Supplementary Note: Substitutions in an antibody Fv facing a Rhodospirillales proteophosphoglycan

The surface covered by the antibody is built around one face of a target helix that carries tyrosine, valine, serine, arginine and glutamate side chains. Neighbouring strands and loops add further acidic residues, a few greasy ones and exposed backbone. The target is a proteophosphoglycan from Rhodospirillales, and the sequence used may be a single domain of it. No binding experiment stands behind this note: the structures and every effect on binding are model predictions, and whether any of these antibodies really binds is unknown.

Target sequence: MTEAPPDVDYPGRLPEYCGDLGIRIDRQGRWFYHGTPINRKEMVCLFASVLYRARDGGYLLITPGEMGRIEVEDVPFLAVEMFTCGSGREMVVSFRTNMDEMVTVDTGHPLRIAEVEGSGEPSPYVTVRNGIEARLTRSVYYELVALGWEEDREGETVYGLWSSGSFFPLGRLDLPD

Starting antibody, heavy and light variable domains: VH: EVQLVESGGGLVKPGGSLKLSCTASGFKFRSNGASWVRQTPEKRLEWVAFILEKIRLKYYPDTVKGRFTISRDNAENTLYLQMSSLKSEDTAIYYCARLENSYLKYWGLGTTLTVSS VL: DIQMTQSPSSLSASLGGRVTITCKASQDIYDQRAWYQHKPGKGPRLLIHYQNNLLPGIPSRFSGSGSGRDYSFSISNLEPEDVATYYCLQRSDPFSFGAGTKLELK

Residues are numbered sequentially along each chain shown, not by an antibody scheme. In the starting model, heavy-chain CDR-H2 lies over the greasy and aromatic part of the site, where Phe50 and Tyr59 meet target Tyr142, and Leu52 and Ile55 meet target Val145. The light chain covers the more polar side. There Gln32 and Arg91 reach target Ser139, Tyr50 reaches target Val80 and Glu81, and Asp93 pairs with target Arg138. Each design below is compared with the parent, meaning the best-scoring design up to that point.

Design 1. The substitutions are heavy-chain isoleucine 55 to leucine, in CDR-H2, and light-chain aspartate 93 to glutamate, in CDR-L3. Together they score above the starting design and become the parent. Leu55 keeps the contacts of Ile55 with target Val145 and Tyr159. Glu93 gives up the salt bridge to target Arg138 and sits loosely near target Arg135. Both changes preserve the character of the side chain, greasy in one case and acidic in the other, but the contacts do not show which of them helps.

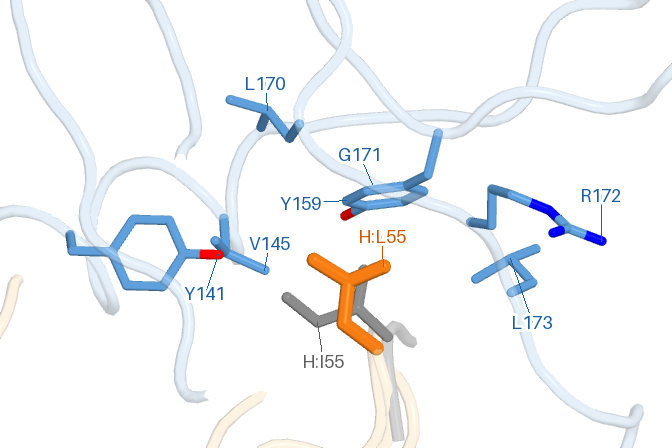
Heavy-chain isoleucine 55 to leucine near target Val145, Tyr159 and Leu170, with the old side chain in gray, the new one in orange and the target's residues in blue. Dashes in these pictures mark polar contacts in a single prediction; a bond that most other predictions lack is treated as absent in the text.

Design 2. Light-chain tyrosine 50 to phenylalanine, in CDR-L2, is expected to hurt; the design scores below the parent, which stays in place. The tyrosine side chain hydrogen-bonds to the backbone of target Val80 and lies against target Glu81, whereas phenylalanine keeps only a marginal contact with Val80. The likely reason is the missing hydroxyl, since phenylalanine cannot form that hydrogen bond. A new salt bridge between light-chain Glu93 and target Arg135 does not make up the difference.

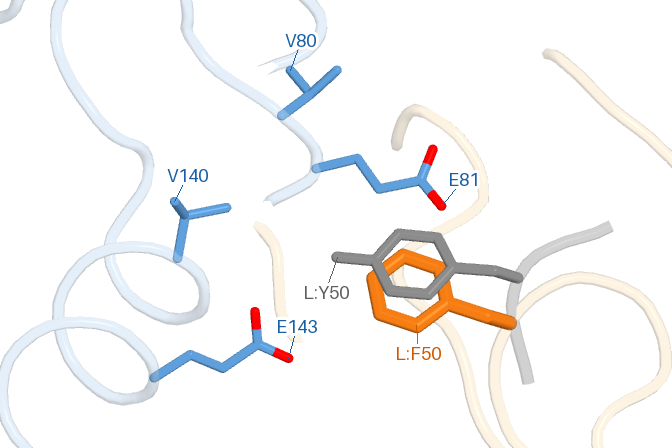
Light-chain tyrosine 50 to phenylalanine near target Val80 and Glu81.

Design 3. Light-chain serine 92 to alanine, in CDR-L3, makes essentially no difference to the score, and the parent is retained. Serine 92 only grazes target Thr137, Arg138 and Ser139, and alanine sits in nearly the same place. Having made no side-chain hydrogen bond in the parent, the serine hydroxyl probably has little to lose. Other contacts shift in both directions: Glu93 pairs with target Arg135, while light-chain Tyr30 and Gln32 lose hydrogen bonds to target backbone.

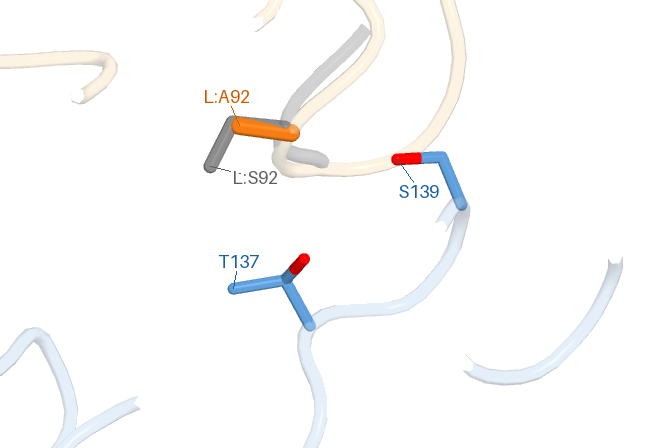
Light-chain serine 92 to alanine near target Thr137 and Ser139.

Design 4. Three substitutions are combined: heavy-chain asparagine 101 to isoleucine, in CDR-H3, light-chain glutamine 32 to arginine, in CDR-L1, and light-chain proline 94 to aspartate, in CDR-L3. The set scores far above the parent and replaces it. Arg32 keeps the hydrogen bond to the backbone of target Val80 and adds a salt bridge with target Glu143, at the cost of glutamine's hydrogen bonds to target Thr137 and Ser139. Asp94 forms a salt bridge with target Arg138, which proline barely reached, and Glu93 now pairs with target Arg135. Heavy-chain residue 101 has no steady target contact before or after. The new opposite-charge pairs are a plausible source of the gain, though the three changes are not separated.

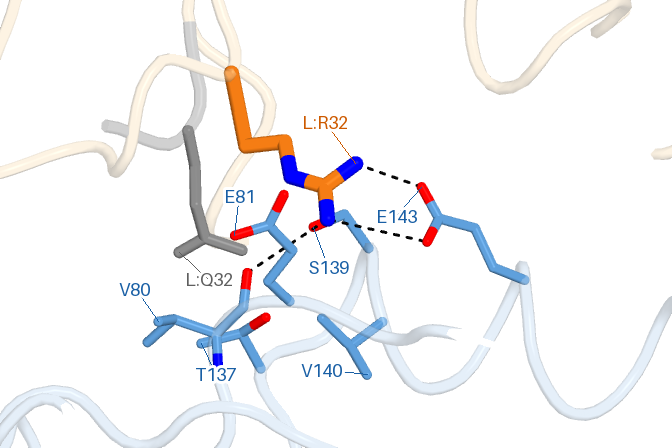
Light-chain glutamine 32 to arginine near target Val80, Ser139 and Glu143.

Design 5. Heavy-chain lysine 54 to proline and heavy-chain leucine 55 to proline, both in CDR-H2, leave the score level with the parent, which is kept. Pro54 still rests on target Tyr159. Pro55 holds on to target Val145 and Tyr159 but loses the contacts leucine made with target Leu170 and Gly171. Because proline is also nonpolar, it may preserve enough of the greasy contact to hold the score.

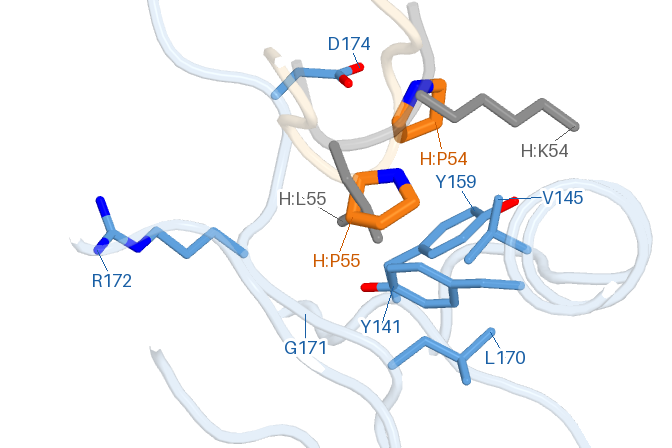
Heavy-chain lysine 54 to proline and leucine 55 to proline near target Val145, Tyr159 and Leu170.

Design 6. A single substitution, light-chain arginine 91 to tyrosine in CDR-L3, is expected to help: the design scores above the parent and takes its place. The direct contacts do not explain this, since Arg91 lies against target Ser139 and Tyr91 touches it only lightly. Changes appear further away, in the heavy chain. Tyr59 gains contact with target Pro122, including a hydrogen bond to its backbone, and Lys65 forms a salt bridge with target Glu121, while Ser102 loses a hydrogen bond to target Glu143.

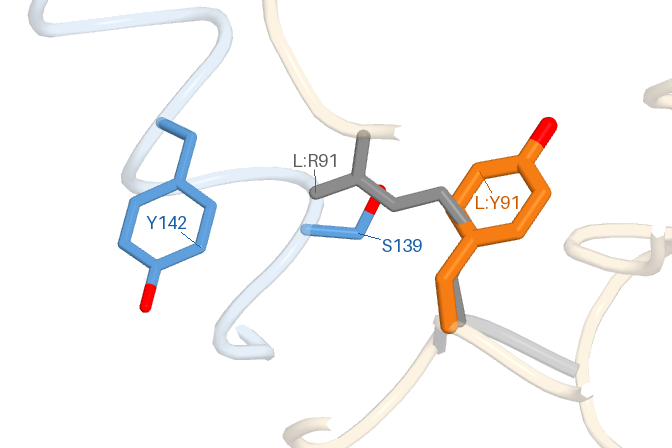
Light-chain arginine 91 to tyrosine near target Ser139 and Tyr142.

Design 7. Light-chain tyrosine 91 to alanine is paired with light-chain serine 92 to aspartate, side by side in CDR-L3. The pair scores far below the parent, which remains. Ala91 keeps a slight contact with target Ser139. Asp92 still pairs backbone to backbone with Ser139 but no longer with target Arg138. In the heavy chain, Ser102 loses its contacts with target Ser139 and Tyr142. Loss of the large aromatic side chain at 91 may contribute, but the two substitutions cannot be told apart here.

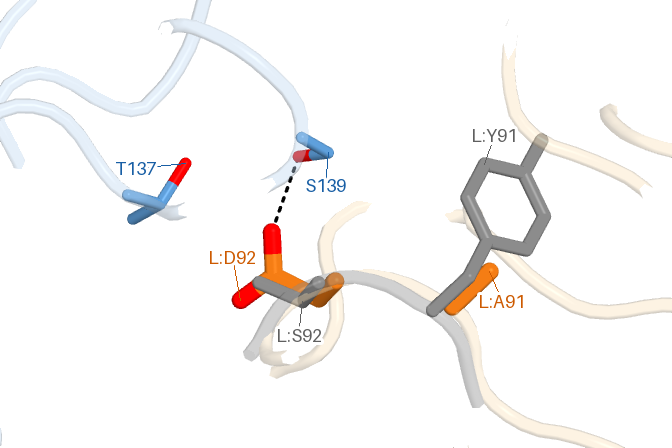
Light-chain tyrosine 91 to alanine and serine 92 to aspartate near target Thr137 and Ser139.

Design 8. Heavy-chain arginine 56 to asparagine, heavy-chain isoleucine 101 to glycine and light-chain arginine 32 to histidine are made together, and the score stays about where it was. The parent is unchanged. His32 rests on target Ser139 but loses the salt bridges with target Glu81 and Glu143 and the hydrogen bond to the Val80 backbone. Gly101 retains only a faint contact with target Tyr142 and Glu143, and residue 56 is loosely placed either way. A new salt bridge between heavy-chain Lys58 and target Asp177 may offset part of the lost charge pairing.

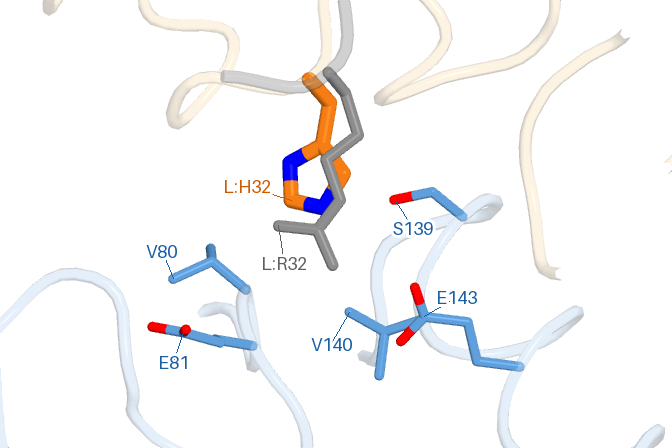
Light-chain arginine 32 to histidine near target Glu81, Ser139 and Glu143.

Design 9. With light-chain serine 92 to glutamine as the only substitution, the design is predicted to perform on a par with the parent, which is not replaced. The longer polar side chain hydrogen-bonds to target Thr137 and to the backbone of target Val80, and the backbone pairing with target Arg138 and Ser139 survives. In exchange, light-chain Arg32 loses its hydrogen bonds to the Val80 backbone and Ser139, and Tyr50 loses one to target Glu81. Gains and losses probably cancel.

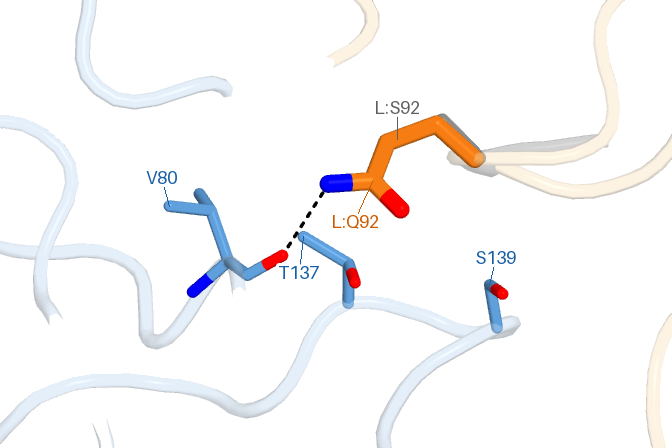
Light-chain serine 92 to glutamine near target Val80, Thr137 and Ser139.

Design 10. This design joins heavy-chain leucine 55 to proline, heavy-chain tyrosine 59 to arginine and light-chain serine 92 to threonine. It neither gains nor loses appreciably, so the parent carries on. Pro55 keeps the contacts with target Val145, Tyr159 and Gly171, and Thr92 keeps the backbone pairing of serine. Arg59 exchanges tyrosine's contacts with target Tyr142 and Pro122 for a salt bridge with target Glu121, but it also sits near the like-charged target Arg138. That mixed electrostatic setting may be why the exchange brings no net benefit.

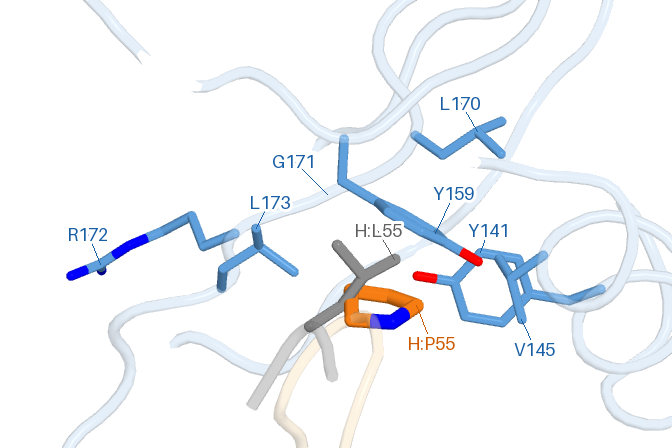
Heavy-chain leucine 55 to proline near target Val145, Tyr159 and Gly171.

Design 11. Heavy-chain leucine 99 to asparagine and glutamate 100 to aspartate, both in CDR-H3, are combined with light-chain aspartate 94 to glycine. The score is much the same as the parent's, and the parent stands. Asn99 loses leucine's contact with target Tyr142, residue 100 touches nothing steadily in either form, and Gly94 cannot form the salt bridge with target Arg138. Heavy-chain Leu52 and Ile101 both move onto Tyr142, which may compensate for the lost leucine.

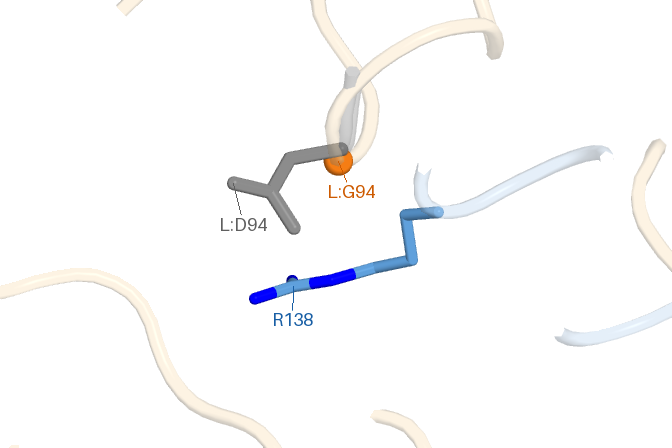
Light-chain aspartate 94 to glycine near target Arg138.

Design 12. Heavy-chain arginine 56 to valine, tested alone in CDR-H2, has no clear effect on the score; the parent holds. Arginine is only loosely near target Leu175 and Asp177, and valine settles against target Asp174 instead. With no salt bridge from Arg56 in the parent, removing its charge probably costs little.

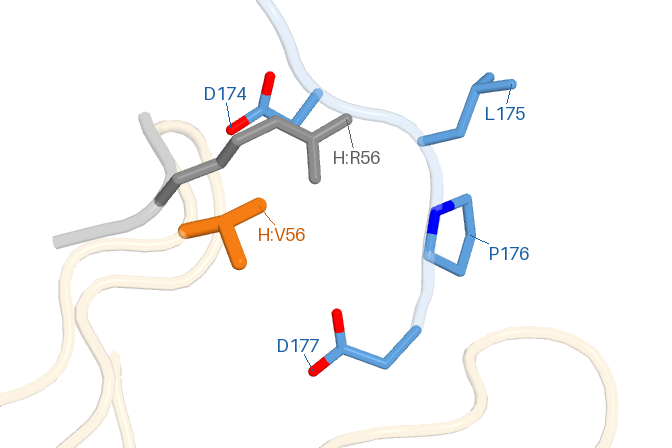
Heavy-chain arginine 56 to valine near target Asp174, Leu175 and Asp177.

Design 13. Heavy-chain phenylalanine 50 to methionine, light-chain arginine 32 to asparagine and light-chain serine 92 to glutamate form one set, and it scores far below the parent, which is kept. Met50 still contacts target Tyr142, and Glu92 even gains a hydrogen bond to target Thr137. Asn32, however, only skims target Ser139 and has no charge to pair with target Glu81 and Glu143. That loss may matter, but His32 gave up the same pairs in design 8 without a drop, so it is not a sufficient explanation.

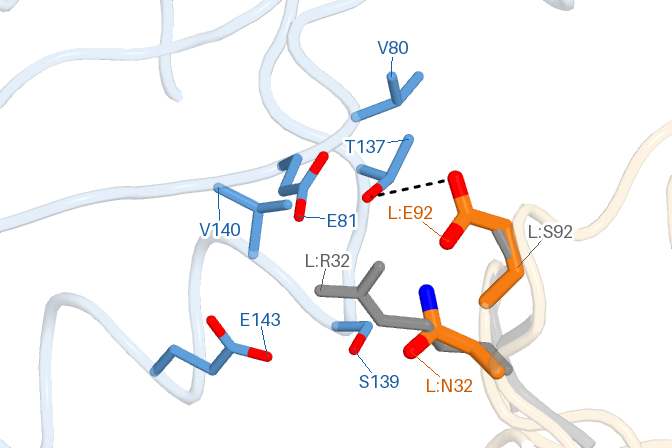
Light-chain arginine 32 to asparagine and serine 92 to glutamate near target Glu81, Thr137 and Glu143.

Design 14. The substitutions are heavy-chain phenylalanine 50 to tyrosine, tyrosine 59 to arginine and isoleucine 101 to valine. As a set they score level with the parent, which is not displaced. Tyr50 keeps the contact with target Tyr142 and adds a hydrogen bond to it. Arg59 again pairs with target Glu121 beside target Arg138, and Val101 touches target Tyr142, Glu143 and Ala146. The added polar contacts may be balanced by the loss of heavy-chain Leu99 from Tyr142 and of the Lys65 salt bridge with Glu121.

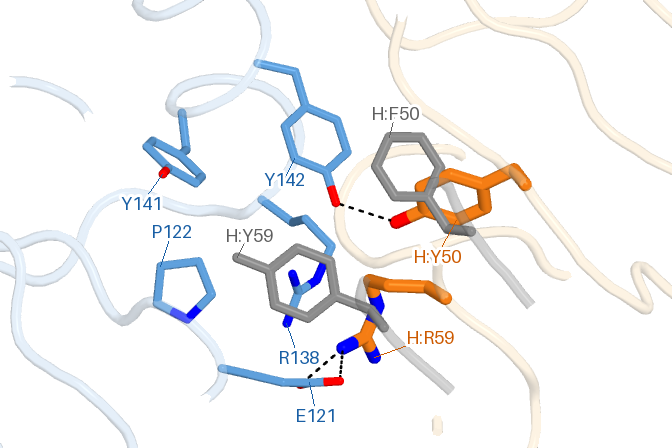
Heavy-chain phenylalanine 50 to tyrosine and tyrosine 59 to arginine near target Glu121, Arg138 and Tyr142.

The best-scoring design is therefore the one reached at design 6. It carries heavy-chain Leu55 and Ile101 and light-chain Arg32, Tyr91, Glu93 and Asp94, and is predicted to score far above the starting antibody.

Final sequence, heavy and light variable domains: VH: EVQLVESGGGLVKPGGSLKLSCTASGFKFRSNGASWVRQTPEKRLEWVAFILEKLRLKYYPDTVKGRFTISRDNAENTLYLQMSSLKSEDTAIYYCARLEISYLKYWGLGTTLTVSS VL: DIQMTQSPSSLSASLGGRVTITCKASQDIYDRRAWYQHKPGKGPRLLIHYQNNLLPGIPSRFSGSGSGRDYSFSISNLEPEDVATYYCLQYSEDFSFGAGTKLELK

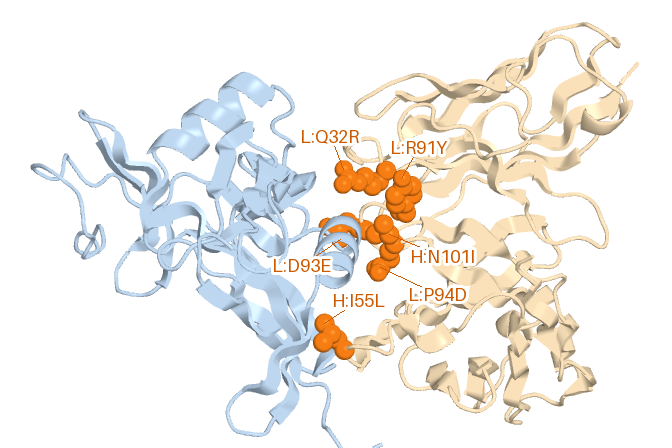
The whole final complex, with the target in pale blue, the binder in pale orange and the side chains that differ from the start as orange spheres.

What the predictions favor is a heavy chain that supplies greasy and aromatic contact and a light chain that supplies polar and charged contact. At heavy-chain 50, an aromatic residue suits target Tyr142; methionine appears only in a set that falls far. Heavy-chain 55 needs a nonpolar side chain against target Val145 and Tyr159, and leucine or proline will serve. Position 59 accepts tyrosine or arginine, while position 56 tolerates loss of its charge.

On the light chain, Tyr50 should keep its hydroxyl, because phenylalanine alone lowers the score. Tyrosine is preferred to arginine at 91, for reasons the contacts leave open. Arginine at 32 fits between target Glu81 and Glu143, though its benefit is never isolated and histidine is tolerated in one combination. Acidic residues at 93 and 94 suit target Arg135 and Arg138, yet glycine at 94 is also tolerated within a set. At 92, small or uncharged polar residues hold the score. Aspartate and glutamate there are best avoided, with the caution that each was tried only alongside other substitutions.